# Mutating a minibinder against a Pseudonocardia DUF4873 protein

The target is a DUF4873 domain-containing protein from Pseudonocardia, possibly a single domain of it.

Target sequence: MDEDDYAGPATVEVAGRELAVWARMVAVFEPTDGQTHWSGRLNSDHTLHELLDGSSTEITLRTTDGRATGKIGDPDPWGRYRVTGTGHPPFPPAPFPPAPVPLS

Starting minibinder: SSFLKKYGMTKEEYERDKEEFYEGYSPQMPDEENAKKLVDLIFEAFDKGEDIFDALEKNPELKKYFDSLSEDVKLNLQFAMNTANDYIKALAQ

This is the structural model for those sequences.
Amino acid sequence: MDEDDYAGPATVEVAGRELAVWARMVAVFEPTDGQTHWSGRLNSDHTLHELLDGSSTEITLRTTDGRATGKIGDPDPWGRYRVTGTGHPPFPPAPFPPAPVPLS
Amino acid sequence: SSFLKKYGMTKEEYERDKEEFYEGYSPQMPDEENAKKLVDLIFEAFDKGEDIFDALEKNPELKKYFDSLSEDVKLNLQFAMNTANDYIKALAQ
Repeated sequence: MDEDDYAGPATVEVAGRELAVWARMVAVFEPTDGQTHWSGRLNSDHTLHELLDGSSTEITLRTTDGRATGKIGDPDPWGRYRVTGTGHPPFPPAPFPPAPVPLS
Repeated sequence: SSFLKKYGMTKEEYERDKEEFYEGYSPQMPDEENAKKLVDLIFEAFDKGEDIFDALEKNPELKKYFDSLSEDVKLNLQFAMNTANDYIKALAQ
């Protein structure tokens, strides 16, 4: 069963505005490119929708424990926007699950 | 349900998605029983491919509950409901 690494409040910085949203996010280390990829969904927010105005764009996503720039893209049928990024995620890493293949 | 098949969603995914939807709004939705019934109604209408606002209008008690919510949460729910309605209409064409 898929589990989120983070579920809770976050702040989206976009178009010179800051919006409080509820976010569910996960980070996965990808051995094929040697980088951490993070992604998630932001709960439906009418103000966020108006600010995006149908465009995909870069955003900054913050929680109390992290901050990262990523991209915001297509909403799901409920208007929950997908966010993605590479590198250090905007939330604390999950407790040490068994790692798949180590770096090398 | 026939709409879940068209959308490609298992029953388990549907129930998880509904719980996640509720959790995202629950701090702004007083009266847990009515809040959960409202989310149930929204998801059932989506599953049936029914206009979600029409479904809400057919339930006067939940419509009254919805109208009593703060403007911010109403606007967020209305946005979600409108988005889902557009998705239903797109799949029907």

All structures and binding effects here are computed, and only experiments could confirm them.

## Round 1: A80Y

Ala80, in the binder's sixth helix, rests against the target's Trp78. In the A80Y variant, the predicted bond with the target is far weaker than in the parent, the best design so far. No reliable binding arrangement emerges, probably because a tyrosine ring cannot fit where a methyl group sat. The starting design remains the parent.

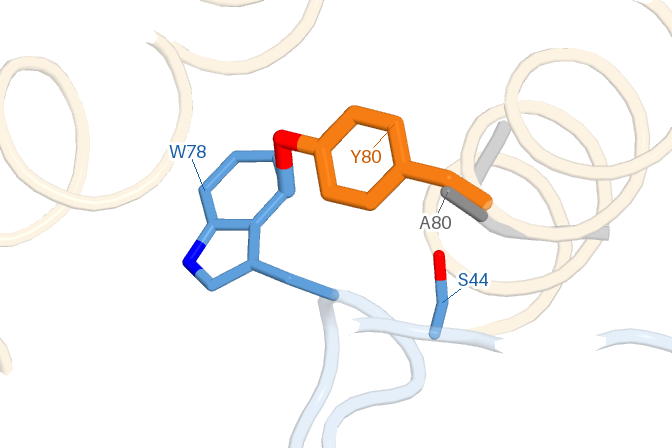
A80Y with target Ser44 and Trp78, showing the old side chain in gray, the new one in orange and target residues in blue. Each close-up shows one of several predicted models, with close polar atoms joined by dashes; the text goes by what most predictions agree on, which may be fewer bonds.

## Round 2: E20T

Glu20, in the binder's second helix, forms a salt bridge with the target's Arg24 but also lies near its negatively charged Asp4. If E20T is introduced, the computed verdict for binding is improvement. Threonine gives up the salt bridge yet still leans on Arg24, and relief of the repulsion from Asp4 may outweigh that loss. E20T is carried forward.

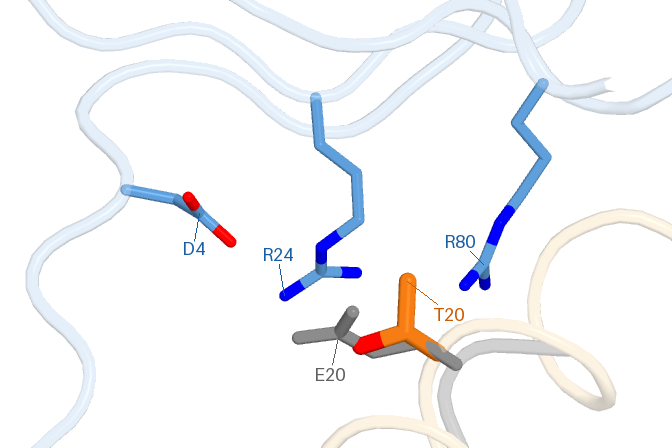
E20T with target Asp4, Arg24 and Arg80.

## Round 3: E23Q/F43Q

The binder's Glu23 pairs its charge with target Arg24, while Phe43, in the third helix, lies against target Trp78. For the E23Q/F43Q variant, the interface is predicted to bind much worse. Gln23 only grazes Arg24. Gln43 still meets Trp78, but the binder's Phe46 and Ile52 lose hold of it. Either the missing charge or the more polar surroundings of the tryptophan could be responsible, and both mutations are dropped.

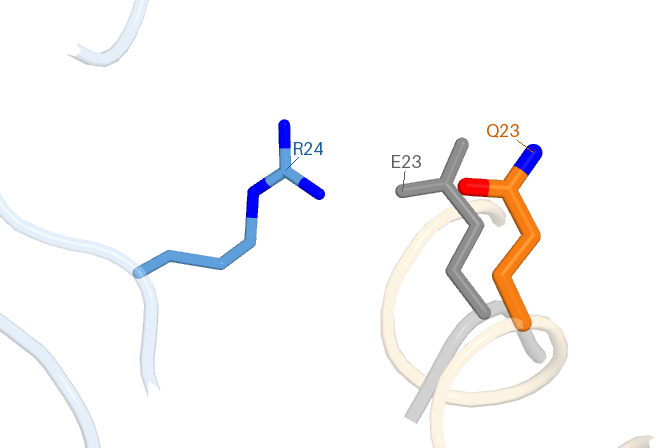
E23Q with target Arg24.

## Round 4: G24N/Y25H

In the binder's second helix, Gly24 makes a backbone hydrogen bond to target Asn43, and Tyr25 touches Asn43 and hydrogen-bonds to the backbone of target Ser44. Applied to the parent, G24N/Y25H strongly disfavors predicted binding. The complex cannot be modelled with confidence. A side chain at 24 may crowd the target's loop, or histidine may lack tyrosine's reach. The parent stays.

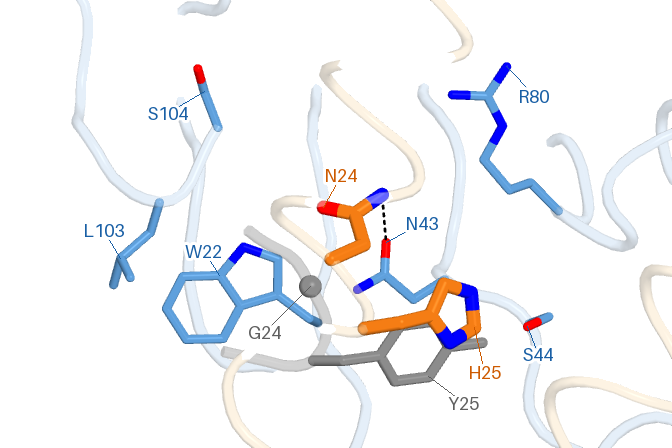
G24N/Y25H with target Trp22, Asn43, Ser44, Arg80, Leu103 and Ser104.

## Round 5: F21Y/A84T

The binder's Phe21 and Ala84 touch target Trp78 from different helices, and Ala84 also shares a backbone hydrogen bond with target Pro77. In the F21Y/A84T variant, the modelled bond with the target is stronger than in the parent.

Both new residues keep those contacts, and Thr84 adds a hydrogen bond to the backbone of Pro77. The binder's Met9 and Tyr14 join the packing around Trp78 as its Ile42 withdraws. A better grip on this loop is a plausible explanation, though neither mutation can be credited alone. Both are carried forward.

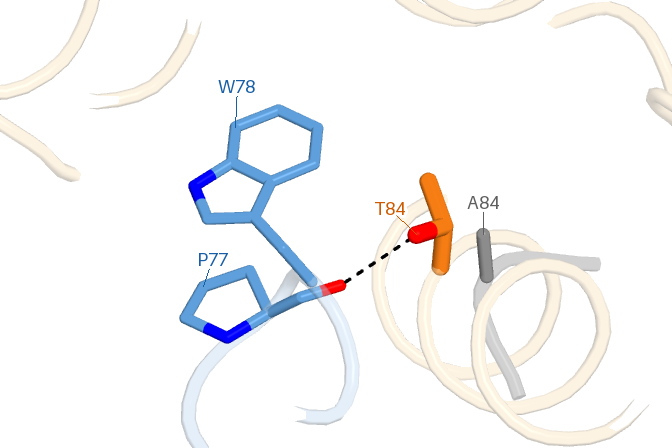
A84T with target Pro77 and Trp78.

## Round 6: G24F/F79V

The binder's Gly24 bonds through its backbone to target Asn43, and Phe79, in the sixth helix, spreads across target Ser44, His49, Gly79 and Tyr81. If G24F/F79V is introduced, the expected result is impaired binding.

Phe24 lies against target Arg24, Arg41, Leu42, Asn43 and Arg80, but the backbone hydrogen bond is gone, as is the bond from binder Tyr25 to Ser44. Val79 reaches only target His46 and His49. The added packing apparently fails to repay these losses, and the pair is discarded.

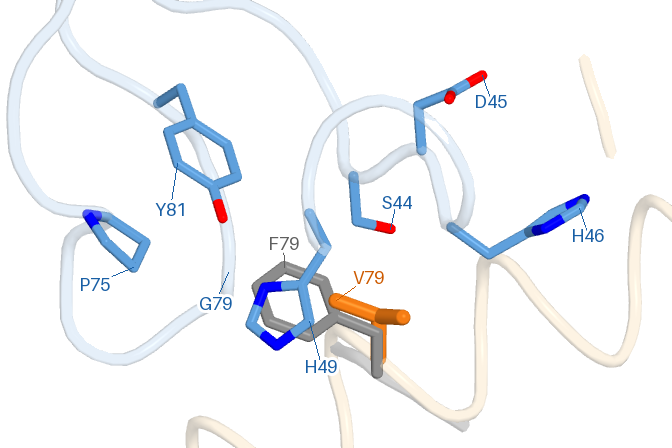
F79V with target Ser44, Asp45, His46, His49, Pro75, Gly79 and Tyr81.

## Round 7: M9E/Y25D

Met9, in a binder loop, covers target Pro77 and Trp78, while the binder's Tyr25 hydrogen-bonds to target Ser44. For the M9E/Y25D variant, the interface is computed to bind far worse, with no dependable placement on the target. Glutamate may be costly to bury against nonpolar rings, and aspartate may be too short to replace tyrosine. Neither is kept.

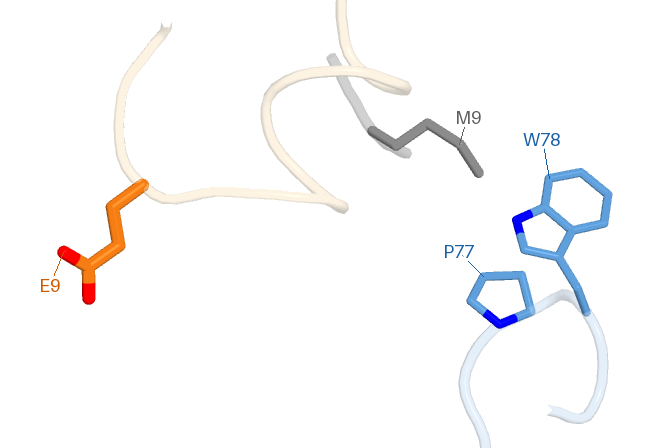
M9E overlaid on the parent's pose, with target Pro77 and Trp78.

## Round 8: R16K

Arg16, in the binder's second helix, forms a salt bridge with target Asp4 but sits close to the positive charge of target Arg24. Applied to the parent, R16K favors binding in the prediction. Lysine preserves the salt bridge and no longer approaches Arg24. As with E20T, the benefit seems to come from separating like charges. R16K joins the parent.

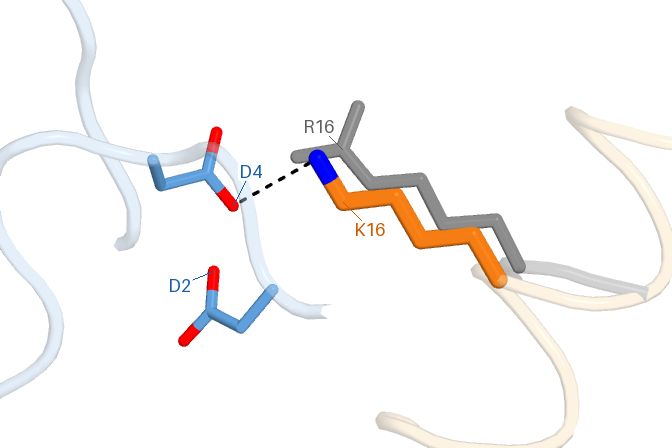
R16K with target Asp2 and Asp4.

## Round 9: F79E

The binder's Phe79 contacts target Ser44, His49, Gly79 and Tyr81. In the F79E variant, the predicted bond with the target is about as strong as in the parent. Glutamate surrenders most of the ring's packing but touches His49 and hydrogen-bonds to it, while binder Ala80 gains a backbone hydrogen bond to Ser44. These polar contacts may offset what is lost. With no clear gain, Phe79 stays.

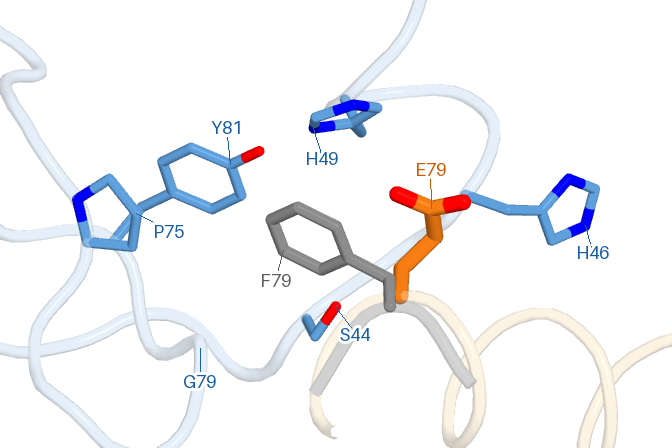
F79E with target Ser44, His46, His49, Pro75, Gly79 and Tyr81.

## Round 10: T84Y

The binder's Thr84 hydrogen-bonds to the backbone of target Pro77 and nestles against target Trp78. If T84Y is introduced, the computed verdict is severe impairment. No convincing complex forms. Alanine and threonine both fit here, so tyrosine is probably too large for a spot where the two backbones meet. Thr84 is retained.

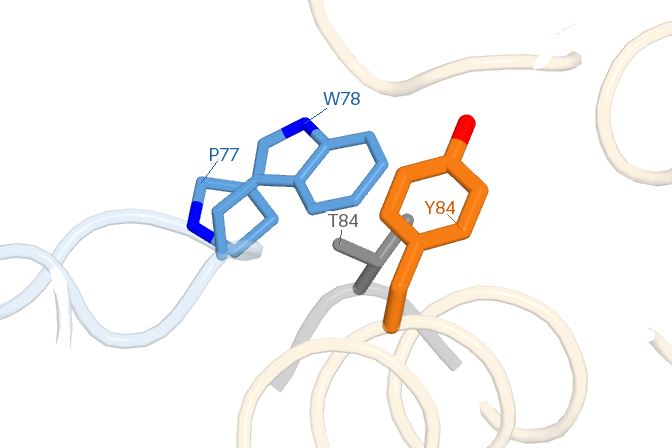
T84Y with target Pro77 and Trp78.

## Round 11: F43L

The binder's Phe43 is among the side chains surrounding target Trp78. For the F43L variant, the interface is expected to bind much worse, and the binder finds no well-defined position. Leucine is also hydrophobic, which suggests that the size or flat shape of the aromatic ring matters too. The mutation is dropped.

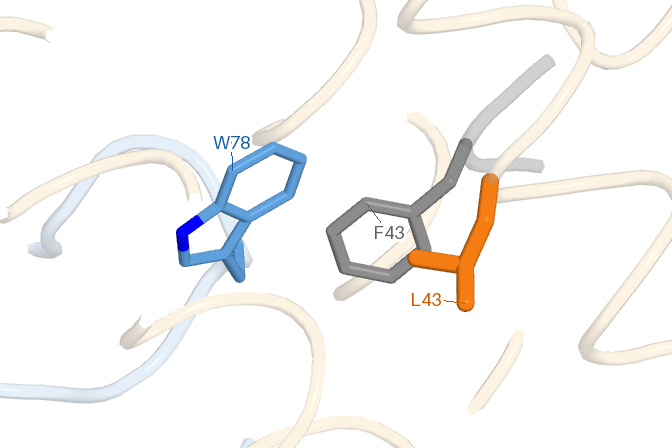
F43L overlaid on the parent's pose, with target Trp78.

## Round 12: Y14W/Y21P

Tyr14 and Tyr21, both in the binder's second helix, press against target Trp78. Applied to the parent, Y14W/Y21P heavily disfavors modelled binding. The predicted arrangement is too uncertain to read contacts from. Proline removes a ring and tends to disrupt helices, while tryptophan may overfill its space, so either could contribute. Both tyrosines remain.

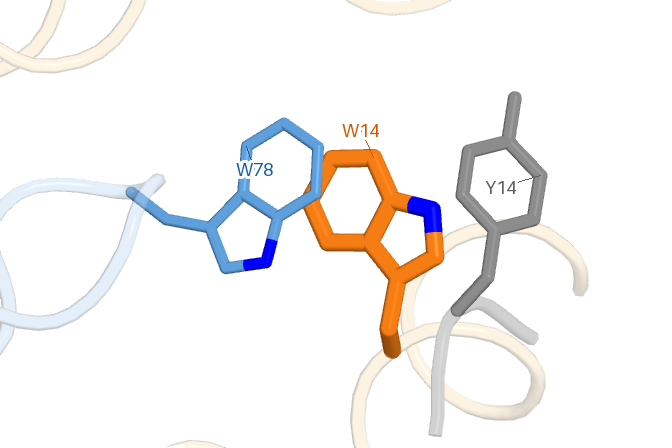
Y14W overlaid on the parent's pose, with target Trp78.

## Round 13: F43N

The binder's Phe43 offers its nonpolar ring to target Trp78. In the F43N variant, the computed bond with the target is much weaker than in the parent.

Asn43 of the binder hydrogen-bonds to Trp78, but binder Asp17 loses its own hydrogen bond to that residue and Thr84 stops touching it. The salt bridge from binder Lys16 to target Asp4 also breaks. Together with the leucine and glutamine variants, this suggests that the pocket needs the aromatic ring, and Phe43 stays.

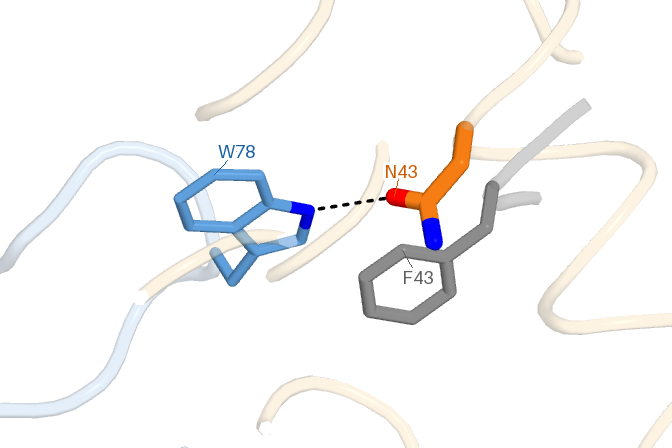
F43N with target Trp78.

## Round 14: Y87K

Tyr87, in the binder's sixth helix, lies against target Pro77. If Y87K is introduced, the predicted verdict is a large impairment. Lysine still touches the proline, but binder Met9 loses Pro77, Tyr14 loses target Trp78, and Lys16 parts from target Asp4. Aromatic rings stack well on proline, and a flexible, charged chain probably steadies this loop less well. The parent is unchanged.

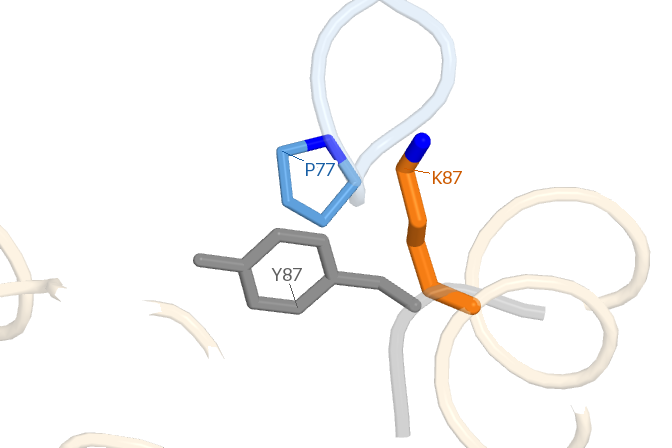
Y87K with target Pro77.

## Round 15: Y21A

The binder's Tyr21 sets its ring against target Trp78. For the Y21A variant, the interface binds worse in the model. Alanine still touches Trp78 and also meets target Arg80, while binder Met9 slips off target Pro77. A methyl group likely covers less of the tryptophan than phenylalanine or tyrosine does. Tyr21 is kept.

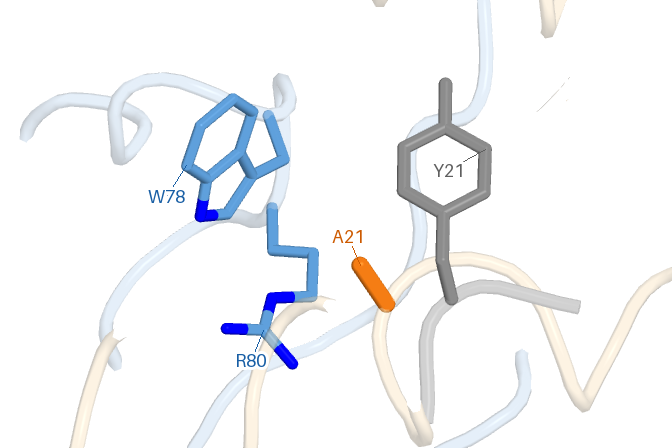
Y21A with target Trp78 and Arg80.

## Round 16: F46L/D72E

Phe46, in the binder's third helix, contacts target Trp78, and Asp72, in the sixth, hydrogen-bonds to target His46. Applied to the parent, F46L/D72E is predicted to disfavor binding strongly. Leu46 still reaches Trp78, Glu72 has no lasting partner, and binder Lys16 loses its salt bridge to target Asp4. This round alone cannot separate the missing ring from the missing hydrogen bond. The pair is set aside.

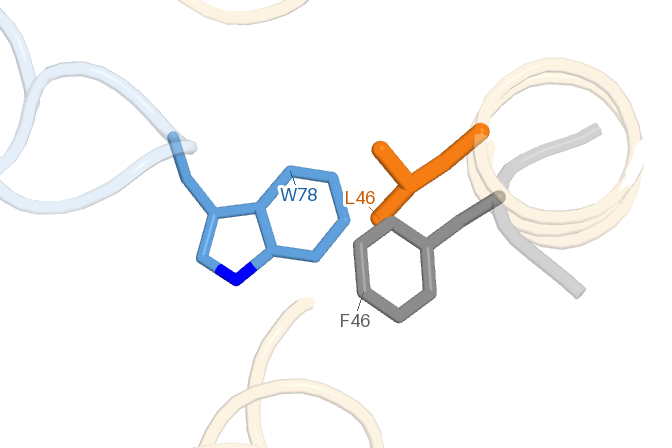
F46L with target Trp78.

## Round 17: D72E

The binder's Asp72, hydrogen-bonded to target His46, now changes on its own. In the D72E variant, the expected bond with the target is about as strong as in the parent. Glutamate keeps the hydrogen bond and rests against His46, but it nears the like charge of target Asp45, and these effects may cancel. This points to F46L, or the combination, as the source of the previous round's loss. Asp72 stays.

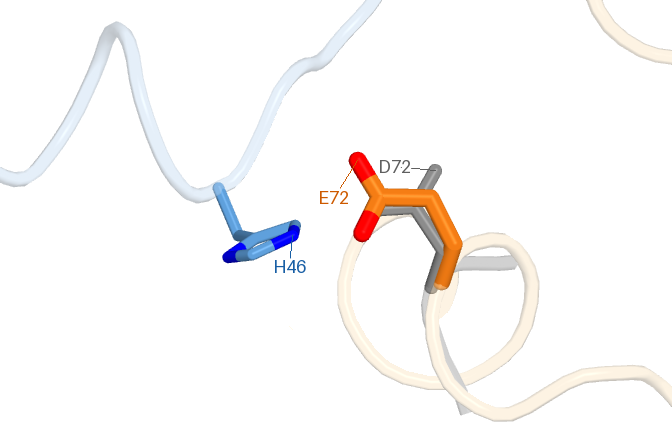
D72E with target His46.

## Round 18: G24Q/N76H

The binder's Gly24 hydrogen-bonds to target Asn43. Asn76, in the sixth helix, touches target Ser44 and Asp45, with a hydrogen bond from its backbone to Ser44 and another to the backbone of target His46. If G24Q/N76H is introduced, the modelled outcome is a major impairment.

Gln24 touches Asn43 and bonds to Ser44, but His76 only rests on Asp45 and His46. Binder Thr20 loses target Arg24 and Arg80, and Lys16 loses target Asp4. Either larger side chain may be displacing the binder, and neither is adopted.

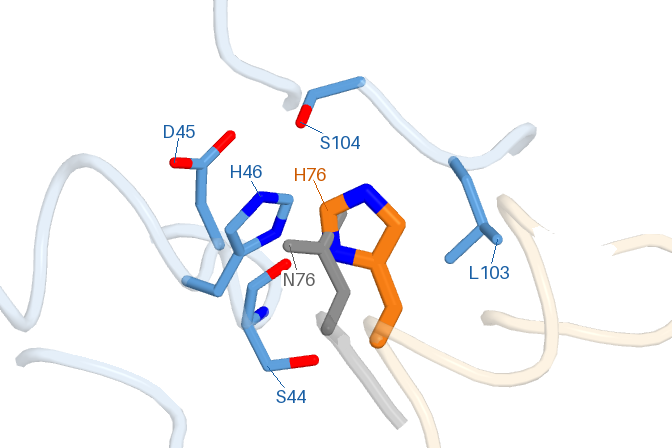
N76H with target Ser44, Asp45, His46, Leu103 and Ser104.

## Round 19: E23L

The binder's Glu23 lies against target Trp22 and forms a salt bridge with target Arg24. For the E23L variant, the interface is predicted to bind far worse. Leucine makes no persistent contact, even with the nearby tryptophan. Glutamine also lost the salt bridge in round 3, so the negative charge appears to be what this position needs. Glu23 is retained.

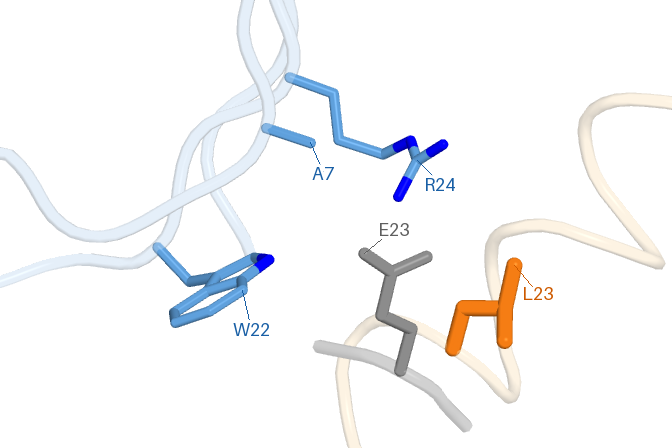
E23L with target Ala7, Trp22 and Arg24.

## What the predictions favor

The best design is the parent established in round 8, carrying R16K/E20T/F21Y/A84T. It is predicted to bind far better than the starting design, with a confidently modelled interface.

Final sequence: SSFLKKYGMTKEEYEKDKETYYEGYSPQMPDEENAKKLVDLIFEAFDKGEDIFDALEKNPELKKYFDSLSEDVKLNLQFAMNTTNDYIKALAQ

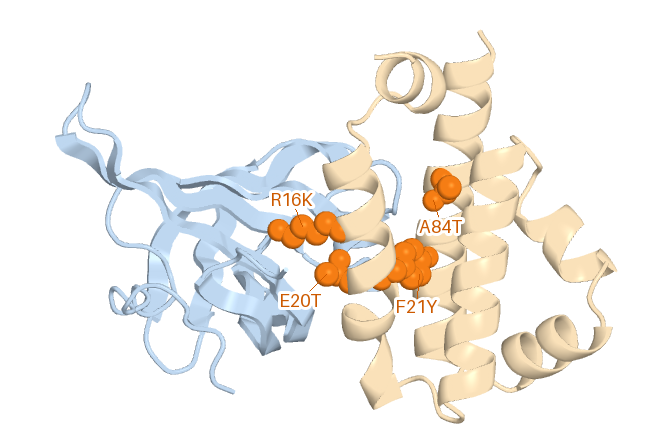
The final complex, with the target in pale blue, the binder in pale orange and side chains that differ from the start as orange spheres.

Above all, the predictions favor enclosing the target's Pro77 and Trp78. Binder Met9, Tyr14, Tyr21, Phe43, Phe46 and Tyr87 line this pocket, with single mutations supporting aromatic rings at 21, 43 and 87. Binder positions 80 and 84 need small side chains, such as alanine at 80 and threonine at 84, where tyrosine seems not to fit.

Around the target's Asp4 and Arg24, the models favor salt bridges without nearby like charges: lysine at binder position 16, neutral threonine at 20 and glutamate at 23. Binder Asp17 adds a salt bridge to target Arg80.

Along the target's stretch from Asn43 to His46, binder Gly24, Tyr25 and Asn76 supply hydrogen bonds that appear worth preserving, although these residues were only changed in pairs of mutations. There is more freedom at binder position 72, which accepts either acidic residue, and at 79, which accepts phenylalanine or glutamate.

The changes to avoid are those that strip rings from the pocket, add bulk where the backbones approach, or remove the charge facing target Arg24 from binder position 23.